User: The target is the CRISPR system Cms protein Csm2 from Epsilonproteobacteria, possibly just one domain, and the binder is an antibody Fv.

Target: MIVLNLKEDKELLNETAKEWAEKIKRTKKTQVRNFYDKVLELEEKIKKEDFDDVLPFIKMLNSKVAYAVNRRVASREFQEMIESCIKQIDTKEKFNTFKLFFEAVIGFYKGE

Starting design: VH: EVKLQESGPSLVKPSQTLSLTCSVTGDSITRNSWSWIRQFPGNRLEYMGFVRSSGRTFYNPSLKSRISITRDTSKNQYYLDLNSVTTEDTAVYYCANRWLEYWGQGTTVTVSS VL: DIELTQSPATLSVTPGNSVSISCRASQSVEFKFFGALLFWYQQKSHESPRLLIKYASMLESGIPSRFSGSGSGTDFTLSINSVETEDLAVYFCQQNLPPPATFGGGTKLEIK

Co-folded model of the target and the binder:
Amino acid sequence: MIVLNLKEDKELLNETAKEWAEKIKRTKKTQVRNFYDKVLELEEKIKKEDFDDVLPFIKMLNSKVAYAVNRRVASREFQEMIESCIKQIDTKEKFNTFKLFFEAVIGFYKGE
Amino acid sequence: EVKLQESGPSLVKPSQTLSLTCSVTGDSITRNSWSWIRQFPGNRLEYMGFVRSSGRTFYNPSLKSRISITRDTSKNQYYLDLNSVTTEDTAVYYCANRWLEYWGQGTTVTVSS
Amino acid sequence: DIELTQSPATLSVTPGNSVSISCRASQSVEFKFFGALLFWYQQKSHESPRLLIKYASMLESGIPSRFSGSGSGTDFTLSINSVETEDLAVYFCQQNLPPPATFGGGTKLEIK
Repeated sequence: MIVLNLKEDKELLNETAKEWAEKIKRTKKTQVRNFYDKVLELEEKIKKEDFDDVLPFIKMLNSKVAYAVNRRVASREFQEMIESCIKQIDTKEKFNTFKLFFEAVIGFYKGE
Repeated sequence: EVKLQESGPSLVKPSQTLSLTCSVTGDSITRNSWSWIRQFPGNRLEYMGFVRSSGRTFYNPSLKSRISITRDTSKNQYYLDLNSVTTEDTAVYYCANRWLEYWGQGTTVTVSS
Repeated sequence: DIELTQSPATLSVTPGNSVSISCRASQSVEFKFFGALLFWYQQKSHESPRLLIKYASMLESGIPSRFSGSGSGTDFTLSINSVETEDLAVYFCQQNLPPPATFGGGTKLEIK
């Protein structure tokens, strides 16, 4: 279970992220990185535009990961990670926490 | 299914305030962002503004201080007020969601003496 | 504001023939990983606009497959293959981020 709240999970950016890096190892690092690049573009958009105007595109990550799984370039565990996070994102603070978590997962990631 | 319906006067005199209501069914107005659009004679469409789920508004700079968009969450309605109208404000007025996926049927407003 | 220029202003077509409508944006409407923020609408006489195409090329649910969209950057095209008499309408392109949303001037499709 991923909780996008650093006060509720003090290990979110450490042990929790390390656990998820292992769980998603069947998705190649280049594919994981490609999704993180989408998160970086969303972050830049949120800086220019109102968060509520960008939120639909944040939620579009769910359809993009579902498509990647259907095309067998991403694992179900990666889809689970993305969807668990996206359903919690209703504020800019939650989005920023998601970005930090995703960055930490990439930092611990050891798959190919 | 989300449905929107405009209501209000069809004739407004110059210098008066045009006031319209949009009634929303099939969703709570506090869960989405809601907009007003108008279409002038000759088909030109103008996006007037919207109210966010937070209650914060955006108004097209072309309308500046003349426009106000408000809502009554207990009635599930939102409103357009356009001050100091002229004949150039004659148009069909639509309510729609912020992203223009769901439109009302439109109401024609004529500004004339 | 992003200016959208449509051409032609009017088309006349015999049923069964195909047409194309052009939309040019004053600046790029690309959202790199999420698609072009360019949309197409159909408006029949005495009706409100109806969404046809999302993100330049995604057909809206319930819209006939004879409608398609293409293009990127600043240049976009709506195509109608094998026009039917019920396609008599005005067609608009639209962008909706950044606000305010802006529309093309419209293209009136007439049936011979």

How does it sit?

Advisor: Every structure and binding outcome here is predicted from modelled complexes, not measured. Numbering runs sequentially along each chain; antibody residues are marked HC (heavy chain) or LC (light chain), and unmarked residues are the target's.

In CDR-L1, LC F31, LC F33 and LC F34 cover a helical surface where L42, F57 and L61 lie among charged residues. LC Y55 touches F57 and M60. HC R52, HC R56 and HC R98 form salt bridges to an acidic patch at D50 and D53.

User: What do LC F31Q and LC F34M do together?

Advisor: Predicted binding is much weaker. Both rings lie against L42 and F57 in the baseline, while the variant cannot be placed reliably. Flexible replacements may cover this hydrophobic patch poorly, though the mutations' shares are unknown.

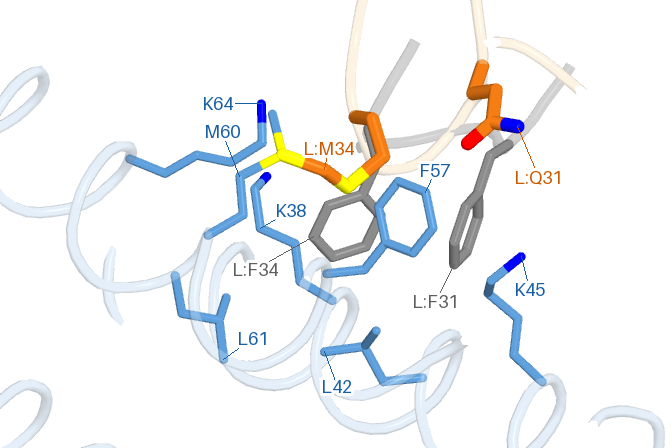
LC F31Q and LC F34M near L42, F57 and L61, with old side chains gray, new ones orange and target residues blue. In every panel, a dashed line is a polar contact in that particular model; only those that persist from model to model count as bonds in the text.

User: What about LC F33L with LC L97E?

Advisor: The predicted effect is negative. LC F33 rests against D37, K38 and E41, and LC L97, in CDR-L3, against K45, E49 and D53. The new pose is uncertain, but glutamate could be repelled by E49 and D53.

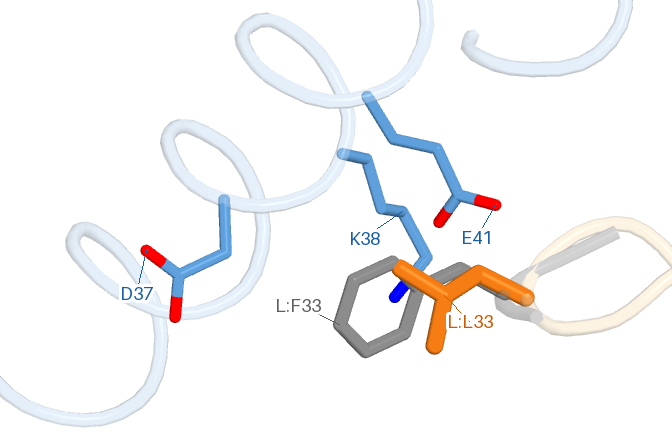
LC F33L beside D37, K38 and E41.

User: How does LC F31Y fare?

Advisor: It is a far poorer predicted binder, with no dependable pose. The phenylalanine meets E41, L42, K45 and F57. Tyrosine adds only a hydroxyl, suggesting little room or no hydrogen-bond partner at the ring's tip.

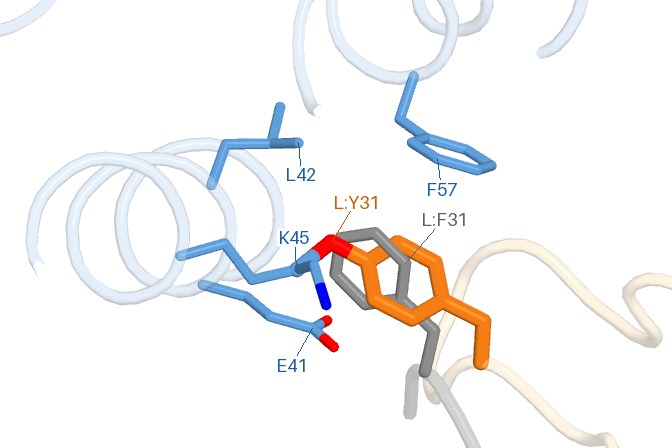
LC F31Y among E41, L42, K45 and F57.

User: And LC F31L with LC F33I?

Advisor: The modelled interface deteriorates, and the new contacts are unresolved. Both side chains stay hydrophobic but may lack the broad faces that the rings present to F57 and K38, respectively.

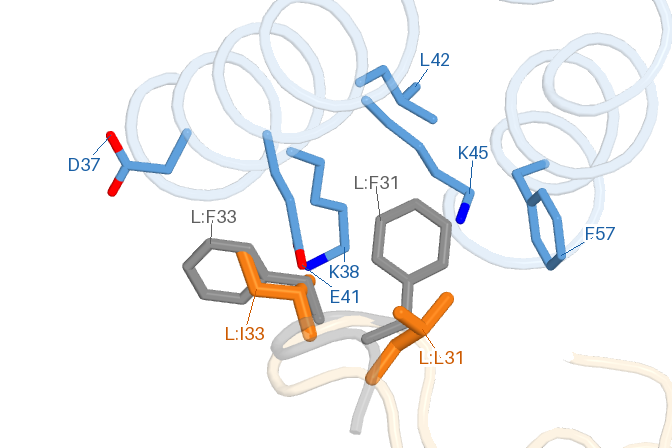
LC F31L and LC F33I with K38, E41, L42 and F57.

User: What happens with HC R52N?

Advisor: By the model, it is less likely to bind, and its placement is unclear. This CDR-H2 arginine pairs with D50 and D53; short, neutral asparagine cannot form those salt bridges, which probably explains the loss.

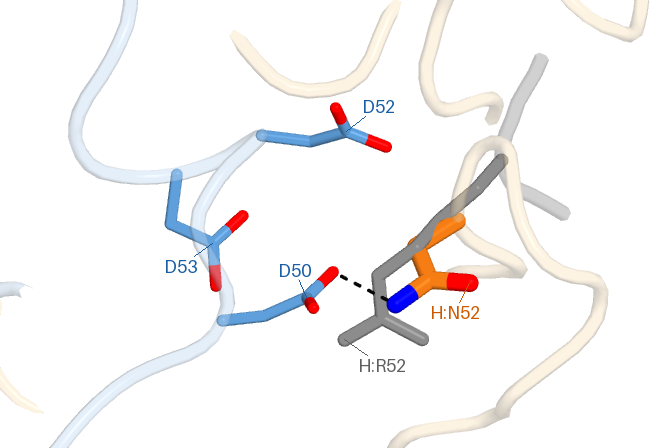
HC R52N near D50, D52 and D53.

User: How about LC F34E?

Advisor: The predicted effect is strongly negative, and no pose is reliable. LC F34 touches L42, F57 and L61 as well as K38 and K64. Burying a charge there probably costs more than the lysines can repay.

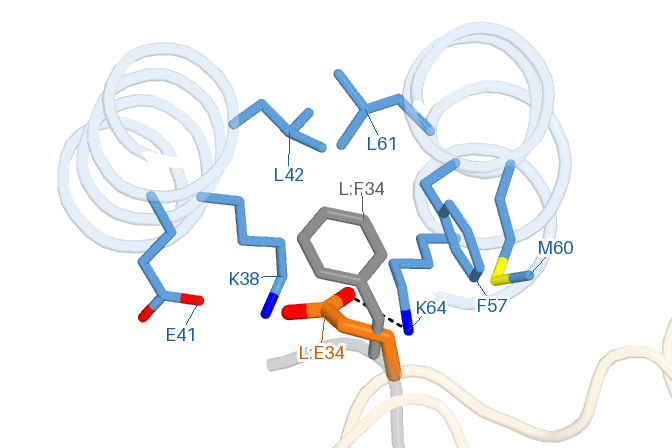
LC F34E among K38, L42, F57, L61 and K64.

User: What comes of LC F33H with LC P98K?

Advisor: Predicted binding is weaker. The baseline has LC F33 against D37, K38 and E41, and LC P98 just grazing E49. With the variant's position uncertain, neither mutation can be singled out.

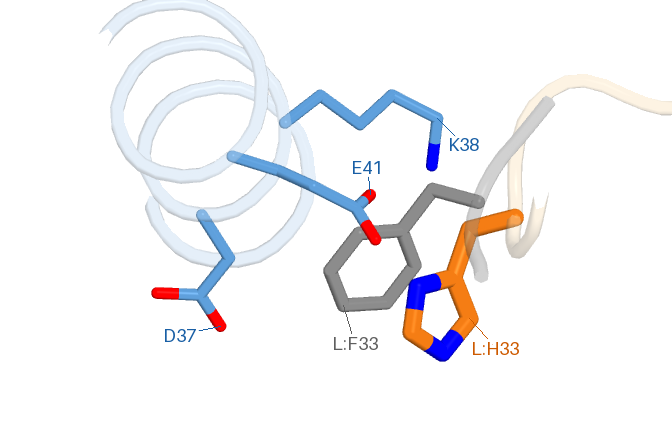
LC F33H beside D37, K38 and E41.

User: And LC F33D with LC S57I?

Advisor: The modelled interface improves greatly, making this the new baseline. LC D33 trades the ring's contacts for a salt bridge to K38 and keeps a backbone hydrogen bond to K64, although it sits near the like-charged E41. In CDR-L2, LC I57 reaches Y67, where serine had no steady contact.

The pose also shifts. HC R31 pairs with D90, and HC S33 and HC S53 hydrogen-bond to D52, while LC F31 and the LC K32 backbone lose contacts with E41, and LC F34 leaves F57. The gain could come from either mutation or both, partly through this shift.

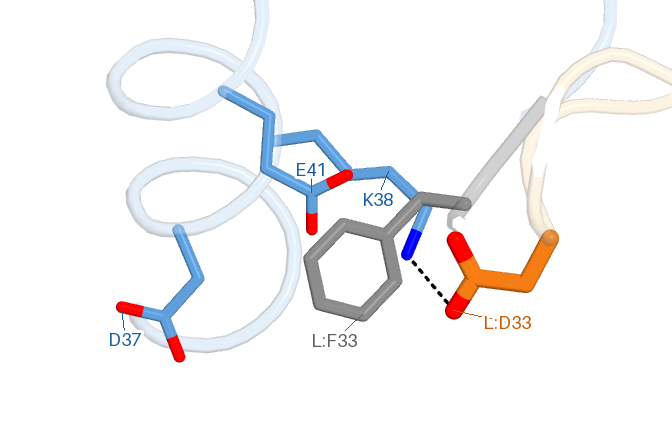
LC F33D with D37, K38 and E41.

User: What about HC R52K with LC Y55E?

Advisor: This is a poorer predicted binder. HC K52 retains salt bridges to D50 and D53, with less close packing. LC E55 touches M60 and hydrogen-bonds to S63, but loses tyrosine's contacts with P56 and K59. Elsewhere, HC W99 leaves D53 and LC M58 leaves N62. Lost packing plausibly matters, from either mutation.

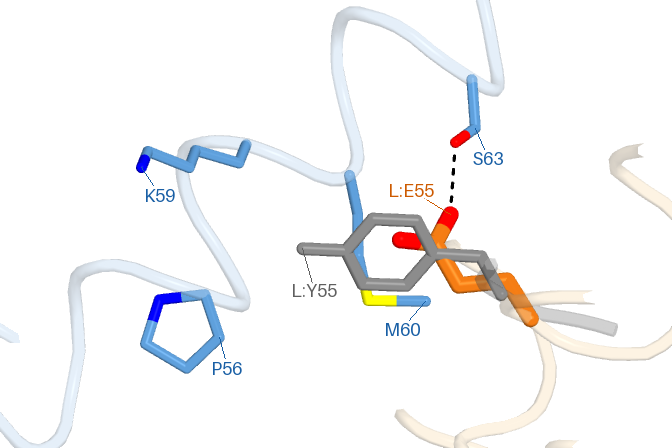
LC Y55E near P56, K59, M60 and S63.

User: What does LC P98K do alone?

Advisor: Predicted binding is stronger, and the mutation joins the baseline. Neither proline nor lysine steadily touches the target here, so contacts do not explain it. Its earlier, negative result involved a partner mutation and a different baseline.

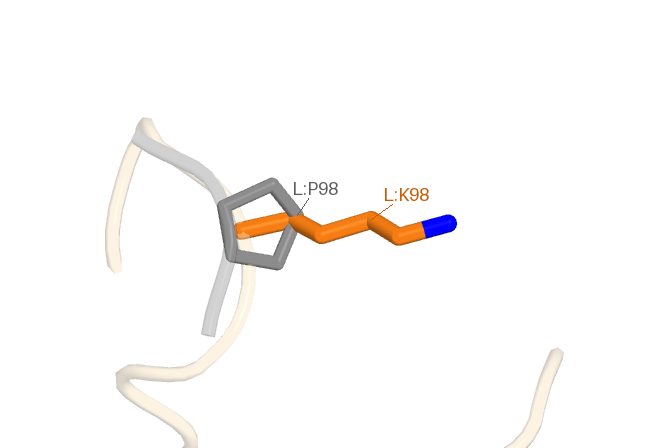
LC P98K, with no target residue close enough to draw.

User: How does HC R52Y fare?

Advisor: The modelled interface deteriorates. Tyrosine lies against D50 and D53, but a hydrogen bond replaces the salt bridge to D53. As with asparagine, the missing positive charge is the likely cause.

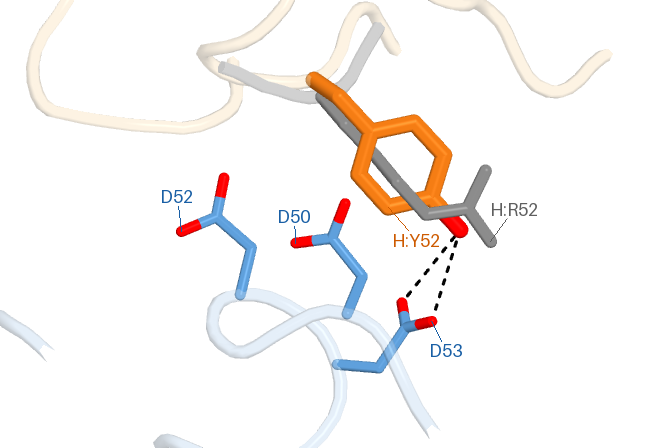
HC R52Y beside D50, D52 and D53.

User: And LC M58E with LC L97F?

Advisor: The model makes this much less likely to bind. The antibody adopts a different pose: LC E58 meets R76 where methionine touched N62 and S63, and LC F97 has no steady contact where leucine touched F57. Either the charge or the added bulk might unsettle the fit.

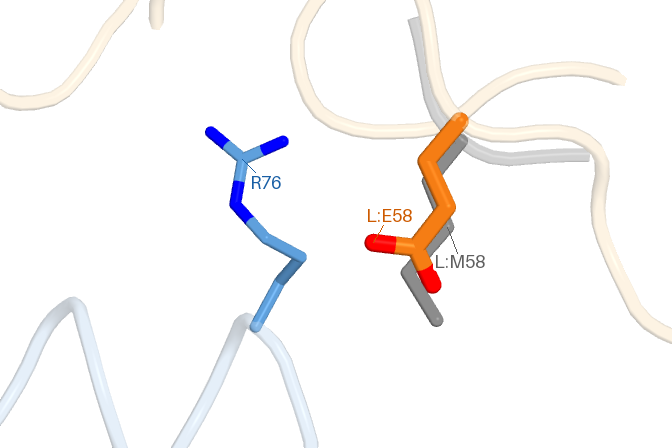
LC M58E near R76, with the old binder laid onto the new pose.

User: What about HC R52Y with HC S53P?

Advisor: Predicted binding is far weaker. The salt bridge to D53 again becomes a hydrogen bond. Proline, lacking a hydroxyl and a backbone NH, touches D52 without serine's hydrogen bonds. LC F31 also loses M60, and LC I57 loses Y67. Since HC R52Y alone costs less, proline appears to add harm.

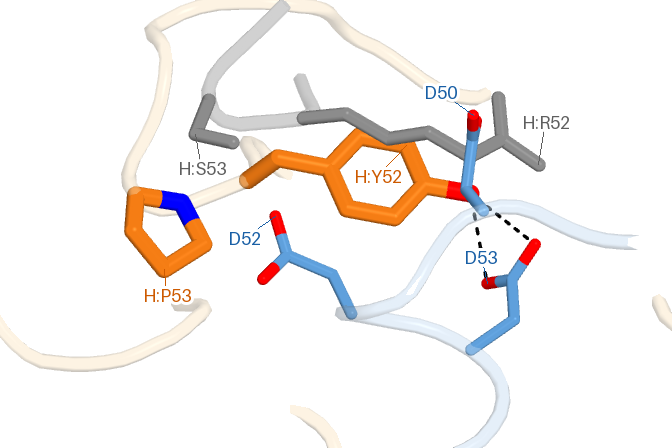
HC R52Y and HC S53P with D50, D52 and D53.

User: What happens with LC Y55K?

Advisor: The predicted effect is large and negative, with no trustworthy pose. The tyrosine spans P56, K59, M60 and S63 and hydrogen-bonds to the P56 backbone. Lysine, like glutamate, probably cannot replace that ring, and K59 may also repel it.

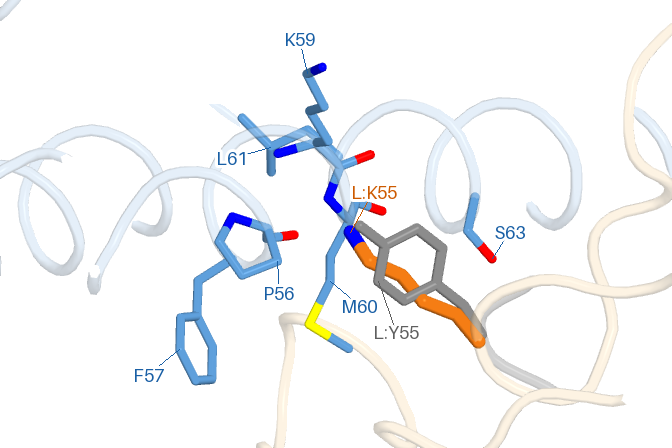
LC Y55K near P56, K59 and M60, with the variant laid onto the earlier design's pose.

User: How about HC S33V with LC F31S?

Advisor: This is a much poorer predicted binder, and its contacts are uncertain. Valine lacks the hydroxyl that HC S33, in CDR-H1, offers D52, while serine is probably too small to cover K45, F57 and M60 as LC F31 does. Either could contribute.

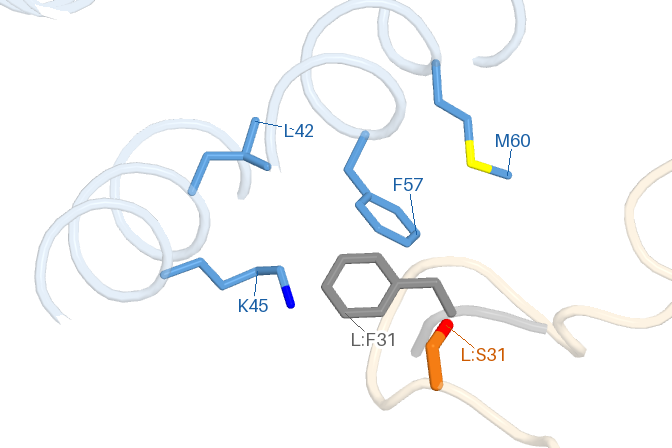
LC F31S near L42, K45, F57 and M60.

User: And HC R98G?

Advisor: Predicted binding is about the same, so the baseline keeps arginine. Glycine gives up this CDR-H3 residue's packing and salt bridge with D53, and HC S33 loses its hydrogen bond to D52. These contacts appear dispensable, perhaps because HC R52 also pairs with D53.

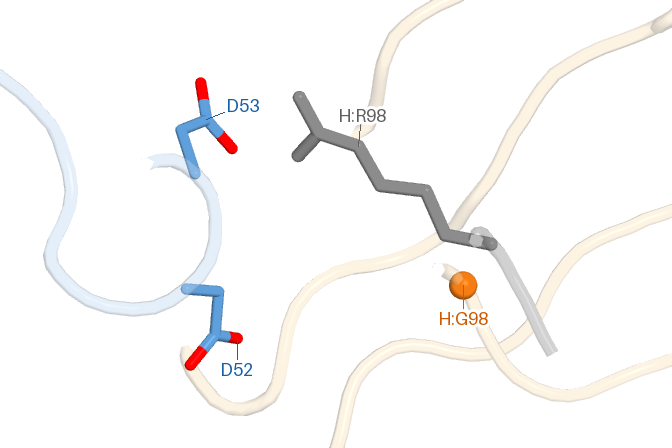
HC R98G beside D52 and D53.

User: Which design comes out best overall?

Advisor: The one carrying LC F33D, LC S57I and LC P98K. It is a far better predicted binder than the start, with moderate confidence in its modelled interface.

Final design: VH: EVKLQESGPSLVKPSQTLSLTCSVTGDSITRNSWSWIRQFPGNRLEYMGFVRSSGRTFYNPSLKSRISITRDTSKNQYYLDLNSVTTEDTAVYYCANRWLEYWGQGTTVTVSS VL: DIELTQSPATLSVTPGNSVSISCRASQSVEFKDFGALLFWYQQKSHESPRLLIKYAIMLESGIPSRFSGSGSGTDFTLSINSVETEDLAVYFCQQNLKPPATFGGGTKLEIK

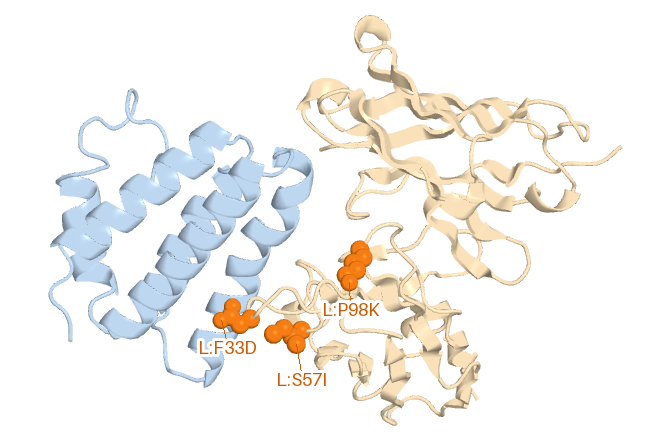
The final complex, with the target pale blue, the binder pale orange and side chains that differ from the start as orange spheres.

User: What does this target want from a binder?

Advisor: The predictions favor aromatic cover for the helical patch around L42, P56, F57, M60 and L61: phenylalanine at LC 31 and LC 34, and tyrosine at LC 55. At its edges, they favor aspartate at LC 33 facing K38 together with isoleucine at LC 57 against Y67. Lysine at LC 98 helps for reasons the contacts leave unexplained.

The acidic patch of D50, D52 and D53 appears to want positive charge and hydrogen-bond donors, notably arginine at HC 52 and probably serine at HC 53, whereas HC R98 seems optional. The predictions argue against charge at LC 34 or LC 55, even an added hydroxyl at LC 31, and neutral replacements for HC R52.